Mutational analysis of an antibody Fv against a nucleotidyltransferase domain-containing protein

The target was a nucleotidyltransferase domain-containing protein from Burkholderiaceae.

Target sequence: MLKTFGFSEILHDALTPLASEIRLAFVYGSVAQNRDHAGSDVDLMIISDTLTYGQIMAALQPAEQALARPIQVTHYTIKEFLERKQQKHHFIAEVLHHPKLMIIGTEDDIDHTR

Starting Fv, with heavy chain (HC) and light chain (LC) each numbered sequentially: VH: EVKLVESGGDLVKPGGSLKLSCAASGFIFSYKIMSWVRQTPDKRLEWVATINTDGDEKYYPDSVKGRFTISRDNAKNTLYLQMSSLKSEDTAMYYCARNYSPQNWSFLYWGQGTTVTVSS VL: DIELTQSPSSLTVTAGEKVTMSCKSSQSLFDSDLDLNTLTWYQQKPGQPPKLLIYWATFRASGVPDRFTGSGSGRDFTLTISSVQAEDLAVYYCQNHLNHIVTFGAGTKLELK

A model of the two together, with the target as the first chain:
């Protein structure tokens, strides 16, 4: 029996096997800003010190197929994320300034990643 | 719907200059790495340039380095290619393309292209 | 630069047949930092821009039919179409992007009959 999940539940289920190795996972961009269309990219930020980009993409392949949308992963280590946040890199400043859909972790975890 | 519309292709003499534009819509342009890719008359595909989200990192193959400049205006959702010292081998259909992600330089979306012909 | 050699240059097949085509790289395309091969496959039909089929050597892009399969690693890669349909007639290109240098193969043309 196929279950139809909400958007964030599909992403959460796909990342569940890796969850203990993920500090933060959140959707940003047009989907999070409620400006998306059918077929819009899913922009996903993942903060992890231990996962490779390949492991993340392999876990997300079923979600990409189920959503029928490309999933655009941005991966940082905790150190890389903090450095960009402190230096107010334009991209990360824009992402953090706009709405986010949290998949793993909370908005408070973003502020307290120090 | 993602949309990339190139313009500015023309007939130009060798040694001439031309500036191509690509109007983007259907996505947050400032979040995406963008590229130019060309297809020559013999149907070969050649990467021409890539620019990061902020526009401060630009990448070129040796065949165009020093002659072509990629740029972007994030306020106008527009990608540019300034071409100079044009040669006959620059004759091609020029596509605006969006990279899949910062790590994945596969080209997910392509425009319909604009034709540049370099001929005496 | 990394050179990609596609073979054969053209194929003529009957609808429903299994098709394989090869892309061979002059250097390994494995990126150890990413833990992935930087090999991509495109389909291009006449009068259209290329369409992304496969990225990271084996990942099927969203909306691409499951009859398309990418395989291989390192220097040797294969695109397989398990049962060719009429709409699959196109030129197929491989591409690499290791170390942010992009090169393409010359293409394999797929024809019916």
């Amino acid at each position: 029996m196929l279950k139809t999940f909400g958007f964030s539940e599909i992403l959460h289920d796909a990342l569940t096997p890796l969850a203990s190795e993920i500090r933060l996972a959140f959707v940003y961009g047009s989907v999070a800003q409620n400006r998306d269309h059918a077929g819009s990219d899913v922009d996903l930020m993942i903060i992890s010190d231990t996962l490779t980009y390949g492991q993340i993409m392999a876990a997300l392949q079923p979600a990409e197929q189920a959503l029928a949308r490309p999933i655009q992963v941005t991966h940082y280590t905790i150190k890389e994320f903090l450095e960009r946040k402190q230096q107010k890199h334009h991209f990360i400043a824009e992402v953090l300034h706009h709405p986010k859909l949290m998949i793993i972790g909370t908005e408070d975890d973003i502020d307290h990643t120090r | 719907e993602v949309k990339l519309v190139e313009s500015g292709g023309d007939l130009v003499k060798p040694g001439g200059s031309l500036k191509l534009s690509c109007a983007a819509s259907g996505f947050i342009f400032s979040y995406k790495i963008m590229s130019w890719v060309r297809q020559t008359p013999d149907k070969r595909l050649e990467w021409v340039a890539t620019i990061n989200t902020d526009g401060d990192e630009k990448y070129y193959p040796d065949s165009v380095k020093g002659r072509f400049t990629i740029s972007r205006d994030n306020a106008k959702n527009t990608l540019y290619l300034q071409m100079s010292s044009l040669k006959s081998e620059d004759t091609a259909m020029y596509y605006c393309a969006r990279n899949y992600s910062p790590q994945n330089w596969s080209f997910l979306y392509w425009g319909q292209g604009t034709t540049v012909t370099v001929s005496s | 630069d990394i050179e990609l050699t596609q073979s054969p240059s053209s194929l003529t097949v009957t609808a429903g047949e299994k098709v394989t085509m090869s892309c061979k790289s002059s250097q390994s395309l494995f990126d150890s930092d990413l833990d992935l091969n930087t090999l991509t496959w495109y389909q291009q039909k006449p009068g259209q821009p290329p369409k992304l089929l496969i990225y990271w050597a084996t990942f099927r892009a969203s909306g691409v039919p499951d009859r398309f399969t990418g395989s291989g690693s390192g220097r040797d890669f294969t695109l397989t179409i398990s049962s060719v349909q009429a709409e699959d007639l196109a030129v197929y290109y491989c591409q690499n992007h290791l170390n942010h240098i992009v090169t393409f193969g010359a293409g394999t043309k797929l024809e019916l009959k």

All structures and effects on binding were computed predictions, and none was measured.

The variant HC p.Lys32Asn, p.Tyr100Asn and p.Ser101Thr was predicted to be essentially indistinguishable from the starting design, which was retained. Asn32 lost the lysine's salt bridges to target Asp41 and Asp43, and Asn100 stayed against target Gln72 but no longer reached Glu64 or Pro70. Thr101 kept a hydrogen bond to target Tyr53 and added packing on Gln72 and Val73 and a bond to the Val73 backbone, which may have offset the losses.

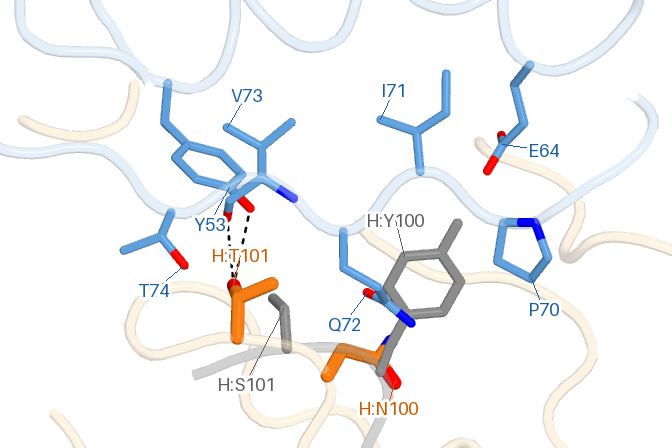
HC p.Ser101Thr and p.Tyr100Asn near target Tyr53, Glu64, Gln72 and Val73, with old side chains gray, new ones orange and target residues blue. The close-ups each come from a single predicted structure, whose polar contacts are dashed; the description keeps to bonds found in a majority of the models.

HC p.Tyr100Lys, p.Pro102His and p.Gln103Tyr, all in CDR-H3, gave a gain in predicted affinity. Lys100 replaced a neutral hydrogen bond to target Glu64 with a salt bridge and hydrogen bonded to Gln72. His102 reached target Phe91, while Tyr103 kept the contact with Tyr53, added Thr74 and bonded to the His75 backbone. Charge pairing and broader ring packing plausibly outweighed a lost bond from HC Ser101 to target Tyr53. All three mutations were carried forward in the best design so far.

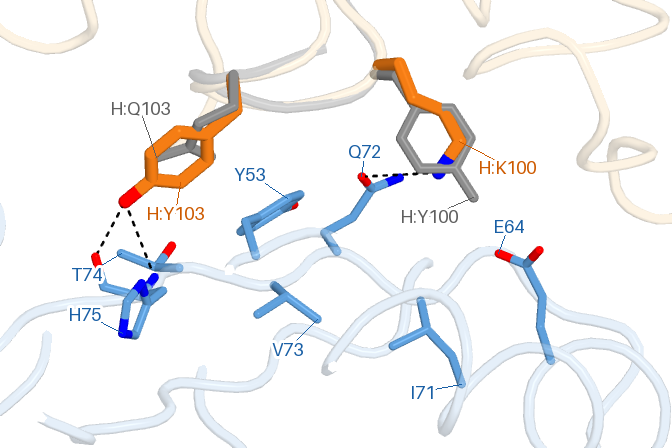
HC p.Tyr100Lys and p.Gln103Tyr near target Tyr53, Glu64, Gln72, Thr74 and His75.

Next came LC p.Leu34Pro, p.Leu36Tyr and p.Phe59Ser, which severely hurt predicted binding. The complex could not be modelled with confidence. Previously, both leucines had lain against target Tyr53, Leu34 had formed a backbone hydrogen bond with Gly54, and Phe59 had covered Met57, Ala58 and Gln61. Proline lacks a backbone NH and serine cannot replace a ring's nonpolar surface, so either could have weakened the hold on this helix.

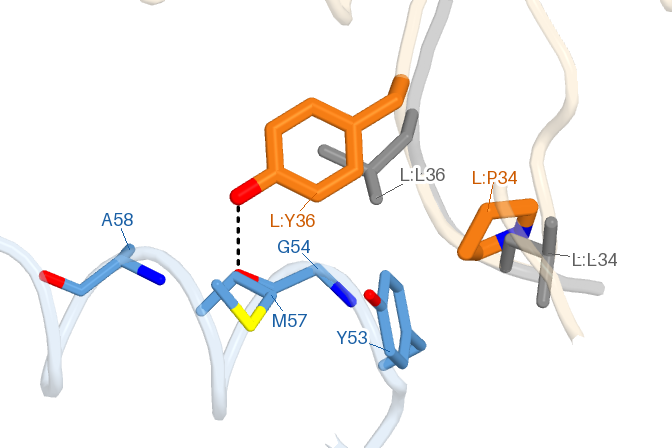
LC p.Leu36Tyr and p.Leu34Pro near target Tyr53, Gly54, Met57 and Ala58.

For HC p.Ile28Trp, p.Tyr31Trp and p.Arg98Leu, predicted binding deteriorated sharply, and no reliable pose emerged. Ile28 had rested on target Gly29 and Ser30, and Tyr31 on Tyr28, Gly29 and Phe91. The tryptophans may have been too bulky so close to the target backbone, and leucine could not replace the salt bridge between Arg98 and target Asp41.

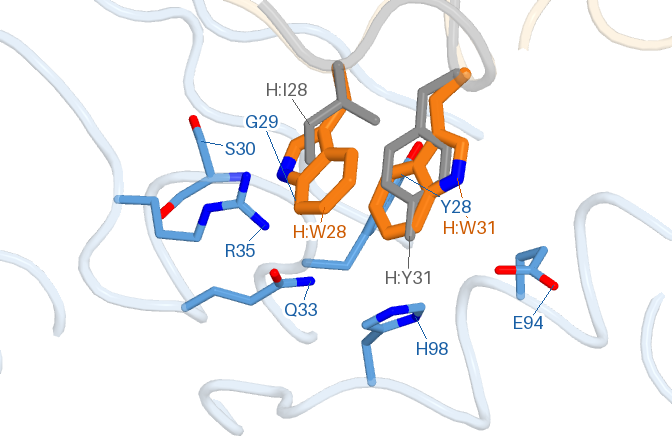
HC p.Tyr31Trp and p.Ile28Trp near target Tyr28, Gly29, Ser30 and Glu94.

Under LC p.Leu34Ile, p.Tyr55Glu and p.Arg60Tyr, predicted affinity moved downward. Ile34 preserved the leucine's contacts, and position 60 was marginal with either side chain. Tyr55, however, had packed on target Met57 and hydrogen bonded to Glu64. Glu55 instead placed a negative charge beside Glu64, making repulsion the likeliest explanation.

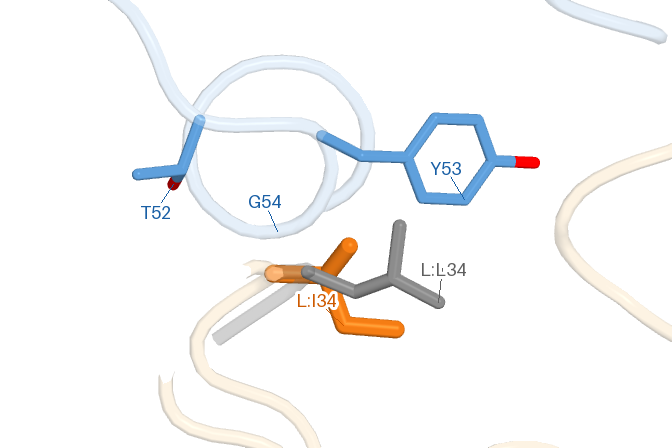
LC p.Leu34Ile beside target Thr52, Tyr53 and Gly54.

The combination of HC p.Leu108Phe, HC p.Tyr109Arg and LC p.Leu34Phe was predicted to bind far more loosely than the best design so far. Phe108 still met target Pro70, Phe34 kept the contacts with Tyr53 and Gly54, and Arg109 turned a glancing contact into a hydrogen bond to the Gly39 backbone. LC Asp35 lost its bond to target Thr52, but the contacts did not account for so large a decline.

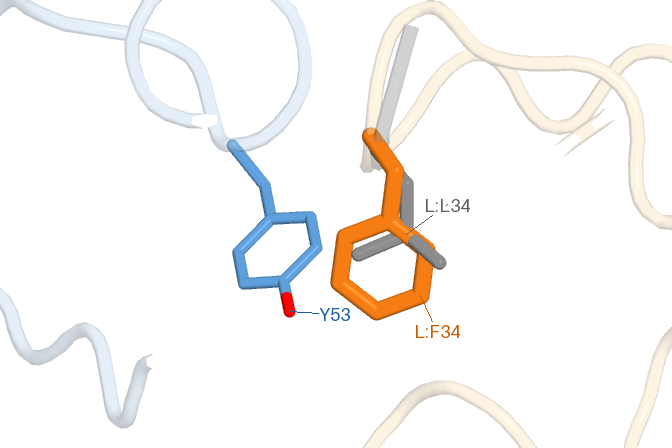
LC p.Leu34Phe beside target Tyr53.

HC p.Tyr31Ala, p.Asp54Pro and p.Arg98Tyr produced a loss in computed affinity. Ala31 gave up the ring's packing on target Tyr28, Gly29 and Phe91, Pro54 lost the contact with His90, and Tyr98 did not replace the salt bridge to Asp41. The binder shifted, and the backbones of HC Glu1 and Gly26 lost their bonds to target His37, as might follow from removing several anchors together.

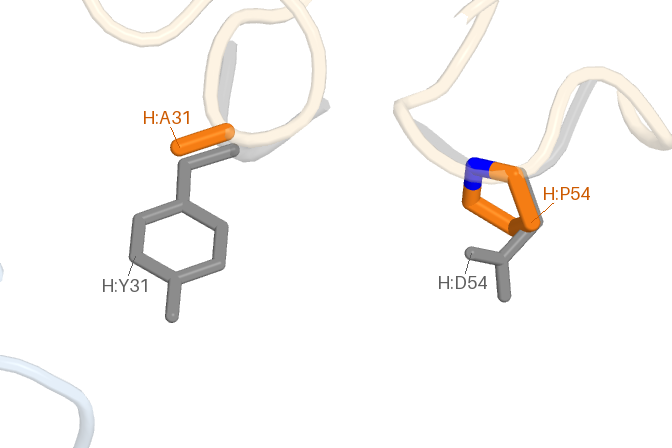
HC p.Tyr31Ala and p.Asp54Pro, with the old binder overlaid on the new pose and no target residue near enough to draw.

Introducing HC p.Ile28Trp, HC p.Tyr109Leu and LC p.Leu36Ile greatly impaired predicted binding and left no dependable pose. HC Tyr109 had only grazed the target, whereas HC Ile28 had packed on target Gly29 and Ser30, and LC Leu36 on Tyr53 and Gly54. Both variants containing Trp28 thus lacked a confident pose, suggesting limited room there, although neither isolated that mutation.

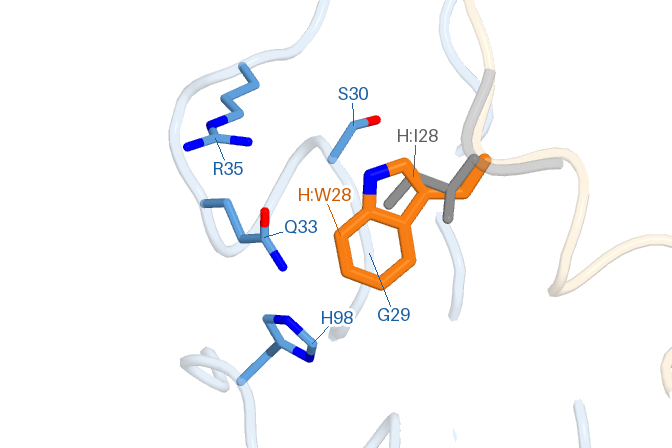
HC p.Ile28Trp near target Gly29, Ser30, Gln33 and His98.

With HC p.Ile28Val, HC p.Tyr31Arg and LC p.Asp33Asn, modelled binding deteriorated. The shorter Val28 lost target Gly29 and Ser30. Arg31 exchanged aromatic packing for a salt bridge to target Asp43, while HC Lys32 lost its own bridge to that residue, so the new charge apparently just displaced an existing partner. LC position 33 made no stable contact before or after.

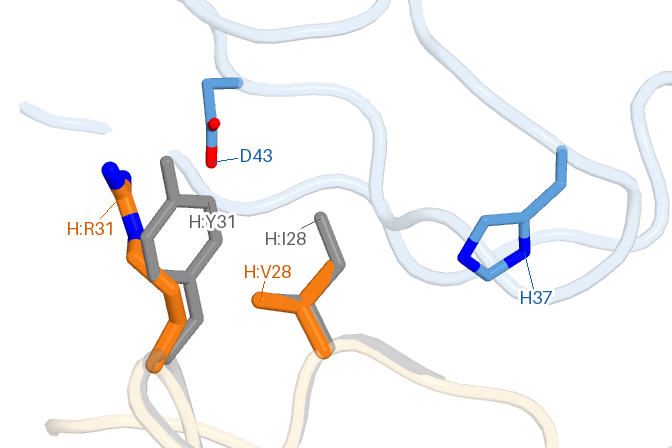
HC p.Tyr31Arg and p.Ile28Val with target His37 and Asp43, the old binder overlaid on the new pose.

Under HC p.Lys32Tyr alone, predicted affinity moved upward. The lysine's salt bridges to target Asp41 and Asp43 gave way to a hydrogen bond from tyrosine to Asp43. A rigid, neutral donor may have been less costly to bury than lysine, particularly with HC Arg98 already pairing with Asp41. The mutation was added to the best design so far.

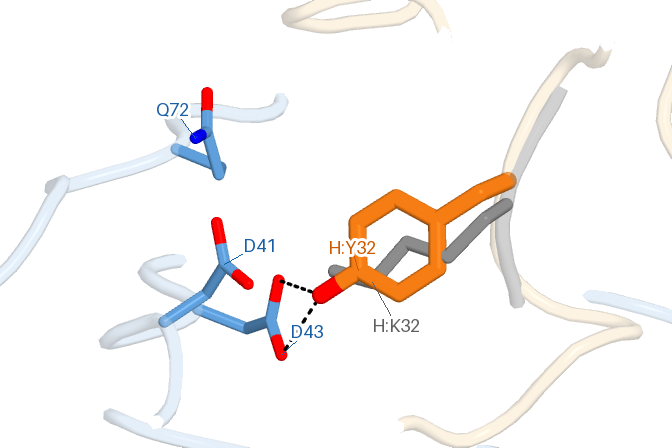
HC p.Lys32Tyr near target Asp41, Asp43 and Gln72.

LC p.Phe59Trp was predicted to bind much more loosely than the best design so far. Tryptophan touched the same target residues as phenylalanine: Met57, Ala58 and Gln61. Elsewhere, some packing was gained, but hydrogen bonds were lost from HC Asp54, HC Lys100 and LC Asp35 to target His90, Gln72 and Thr52, respectively. The larger ring may have altered how the whole Fv was seated.

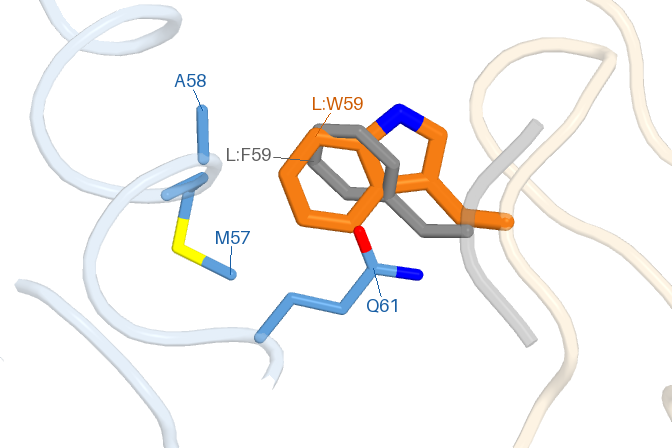
LC p.Phe59Trp against target Met57, Ala58 and Gln61.

HC p.Ser101Tyr, LC p.Tyr55Arg and LC p.Phe59Leu caused a large loss in predicted affinity. Tyr101 packed on target Tyr53, Thr74 and His75, where serine had contributed little. Arg55 gave up the tyrosine's contacts with target Met57 and Gln61 and formed a salt bridge to Glu64, but HC Lys100 lost its own, suggesting competition between the cations. Leu59 retained only target Met57.

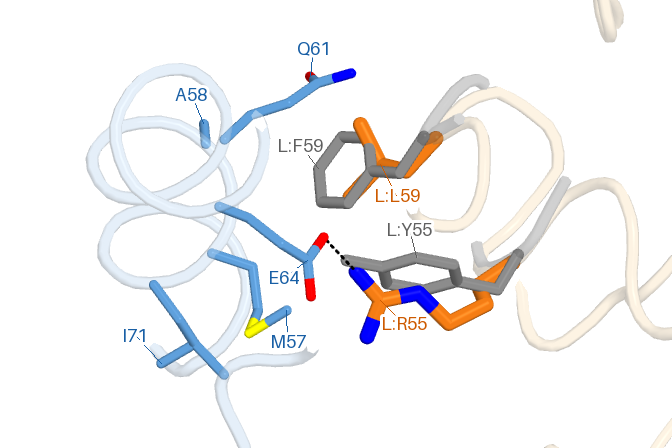
LC p.Tyr55Arg and p.Phe59Leu near target Met57, Ala58, Gln61 and Glu64.

Combining HC p.Asp54Trp, HC p.Ser101Glu and LC p.Phe59Tyr hurt predicted binding. Trp54 stayed against target His90 without the aspartate's hydrogen bond, and Tyr59 lost contact with Ala58. Glu101 gained a bond to target Tyr53 and packing on Tyr53 and Gln72. This seemed insufficient compensation, since LC Asp35 also left target Thr52 and HC Lys100 traded a bond to Gln72 for one to the Ile71 backbone.

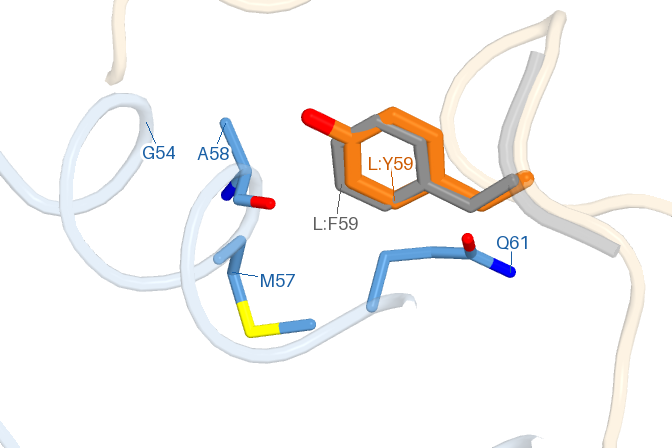
LC p.Phe59Tyr near target Gly54, Met57, Ala58 and Gln61.

For HC p.Asp54Leu, LC p.Tyr55Asn and LC p.Phe59Leu, computed binding weakened. Leu54 touched target His90 but could not hydrogen bond to it. Asn55, presumably too short, lost the tyrosine's contacts with target Met57, Gln61 and Glu64, and Leu59 missed Ala58. The smaller LC side chains probably left this helix less well covered.

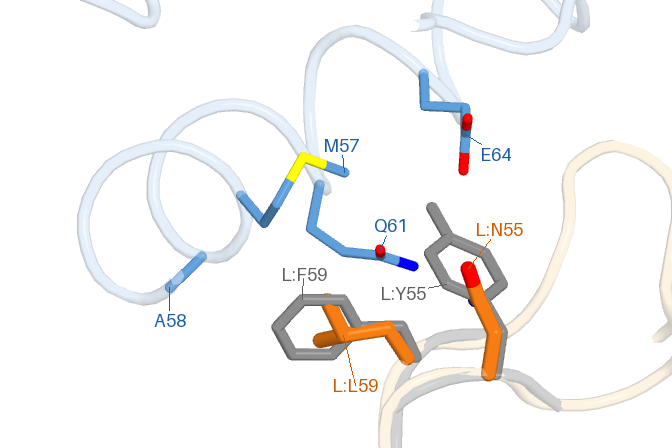
LC p.Phe59Leu and p.Tyr55Asn near target Met57, Ala58, Gln61 and Glu64.

Under HC p.Lys100Tyr, p.His102Met and p.Tyr103Gln, predicted affinity fell. Restoring the original residues at 100 and 103 reduced the salt bridge with target Glu64 to a hydrogen bond and removed the bonds to Gln72 and the His75 backbone. Met102 packed on target Phe91, which histidine had only brushed in the preceding best model. The result supported the earlier CDR-H3 mutations as a group without separating their contributions.

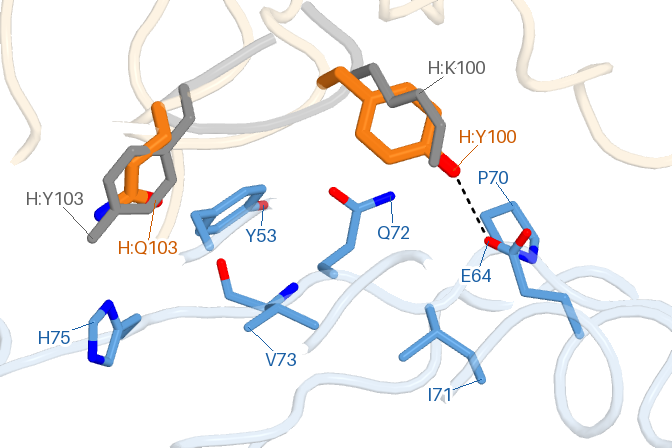
HC p.Lys100Tyr and p.Tyr103Gln near target Tyr53, Glu64, Gln72 and His75.

The variant HC p.Tyr103Phe, LC p.Asp35Gln and LC p.Ala61Val was predicted to bind more loosely than the best design so far. Phe103 packed on target Tyr53 and His75 but lacked the hydroxyl to bond to the His75 backbone. Gln35 likewise touched target Thr52 without the aspartate's hydrogen bond, while position 61 remained peripheral. LC Ser62 also lost its bonds to the backbone of target Ala68 and Arg69. Packing alone apparently did not replace these polar contacts.

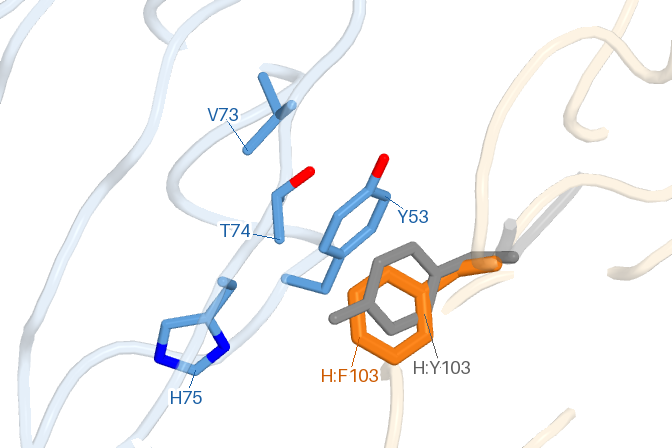
HC p.Tyr103Phe near target Tyr53, Val73, Thr74 and His75.

HC p.Ile33Tyr, HC p.Thr53Phe and LC p.Ser32Pro yielded a gain in predicted affinity and were all retained. None of the original residues had made a stable target contact, and among the replacements only Phe53 did, packing on target Phe91. HC Tyr32 also settled against target Asp41, and HC His102 and Tyr103 against Thr74. The new aromatic pairing was a plausible contributor, although Tyr33 or Pro32 could have helped by shaping their loops.

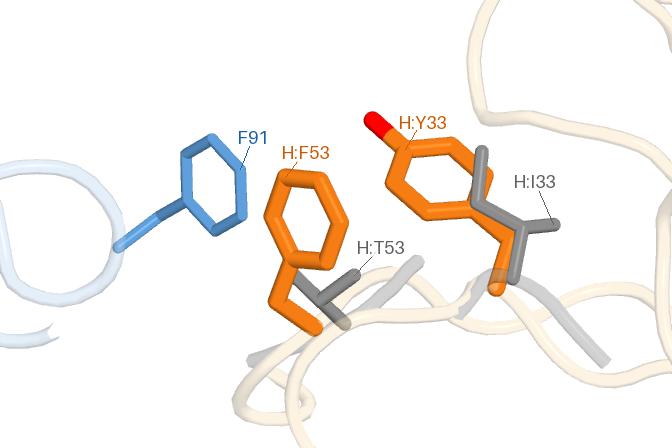
HC p.Thr53Phe and p.Ile33Tyr with target Phe91.

This variant was the best overall, with a confidently modelled interface and far better predicted binding than the starting design. It carried HC p.Lys32Tyr, p.Ile33Tyr, p.Thr53Phe, p.Tyr100Lys, p.Pro102His and p.Gln103Tyr, together with LC p.Ser32Pro.

Final sequence: VH: EVKLVESGGDLVKPGGSLKLSCAASGFIFSYYYMSWVRQTPDKRLEWVATINFDGDEKYYPDSVKGRFTISRDNAKNTLYLQMSSLKSEDTAMYYCARNKSHYNWSFLYWGQGTTVTVSS VL: DIELTQSPSSLTVTAGEKVTMSCKSSQSLFDPDLDLNTLTWYQQKPGQPPKLLIYWATFRASGVPDRFTGSGSGRDFTLTISSVQAEDLAVYYCQNHLNHIVTFGAGTKLELK

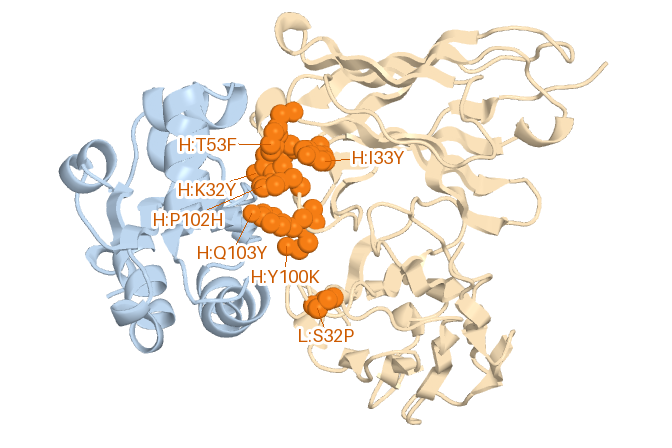
The final complex, with the target pale blue, the binder pale orange and side chains differing from the start as orange spheres.

Overall, the predictions favored closely fitted nonpolar side chains supported by specific hydrogen bonds. On the helix spanning target Tyr53 to Glu64, these were LC Leu34, Leu36 and Trp56 around Tyr53, Phe59 across Met57, Ala58 and Gln61, and Tyr55 bonding to Glu64. Small polar side chains, LC Asp35 and Ser62, suited target Thr52 and the backbone of Ala68 and Arg69. Along the strand from target Gln72 to His75, the favored set was HC Lys100, His102 and Tyr103, combining hydrogen bond donors with ring packing, although the Lys100 salt bridge to Glu64 did not persist in the final model. Target Gly29 and Ser30 suited the medium-sized HC Ile28, and Phe91 suited the aromatic HC Tyr31 and Phe53. At target Asp41 and Asp43, HC Arg98 with a neutral Tyr32 was preferred to two cations.

The predictions argued most directly against tryptophan at LC position 59. Variants with combined mutations also cautioned against tryptophan at HC position 28, removal of the HC Tyr31 ring or Arg98 charge, an acidic residue beside target Glu64, extra cations competing for an already paired carboxylate, and trading established hydrogen bonds for packing alone.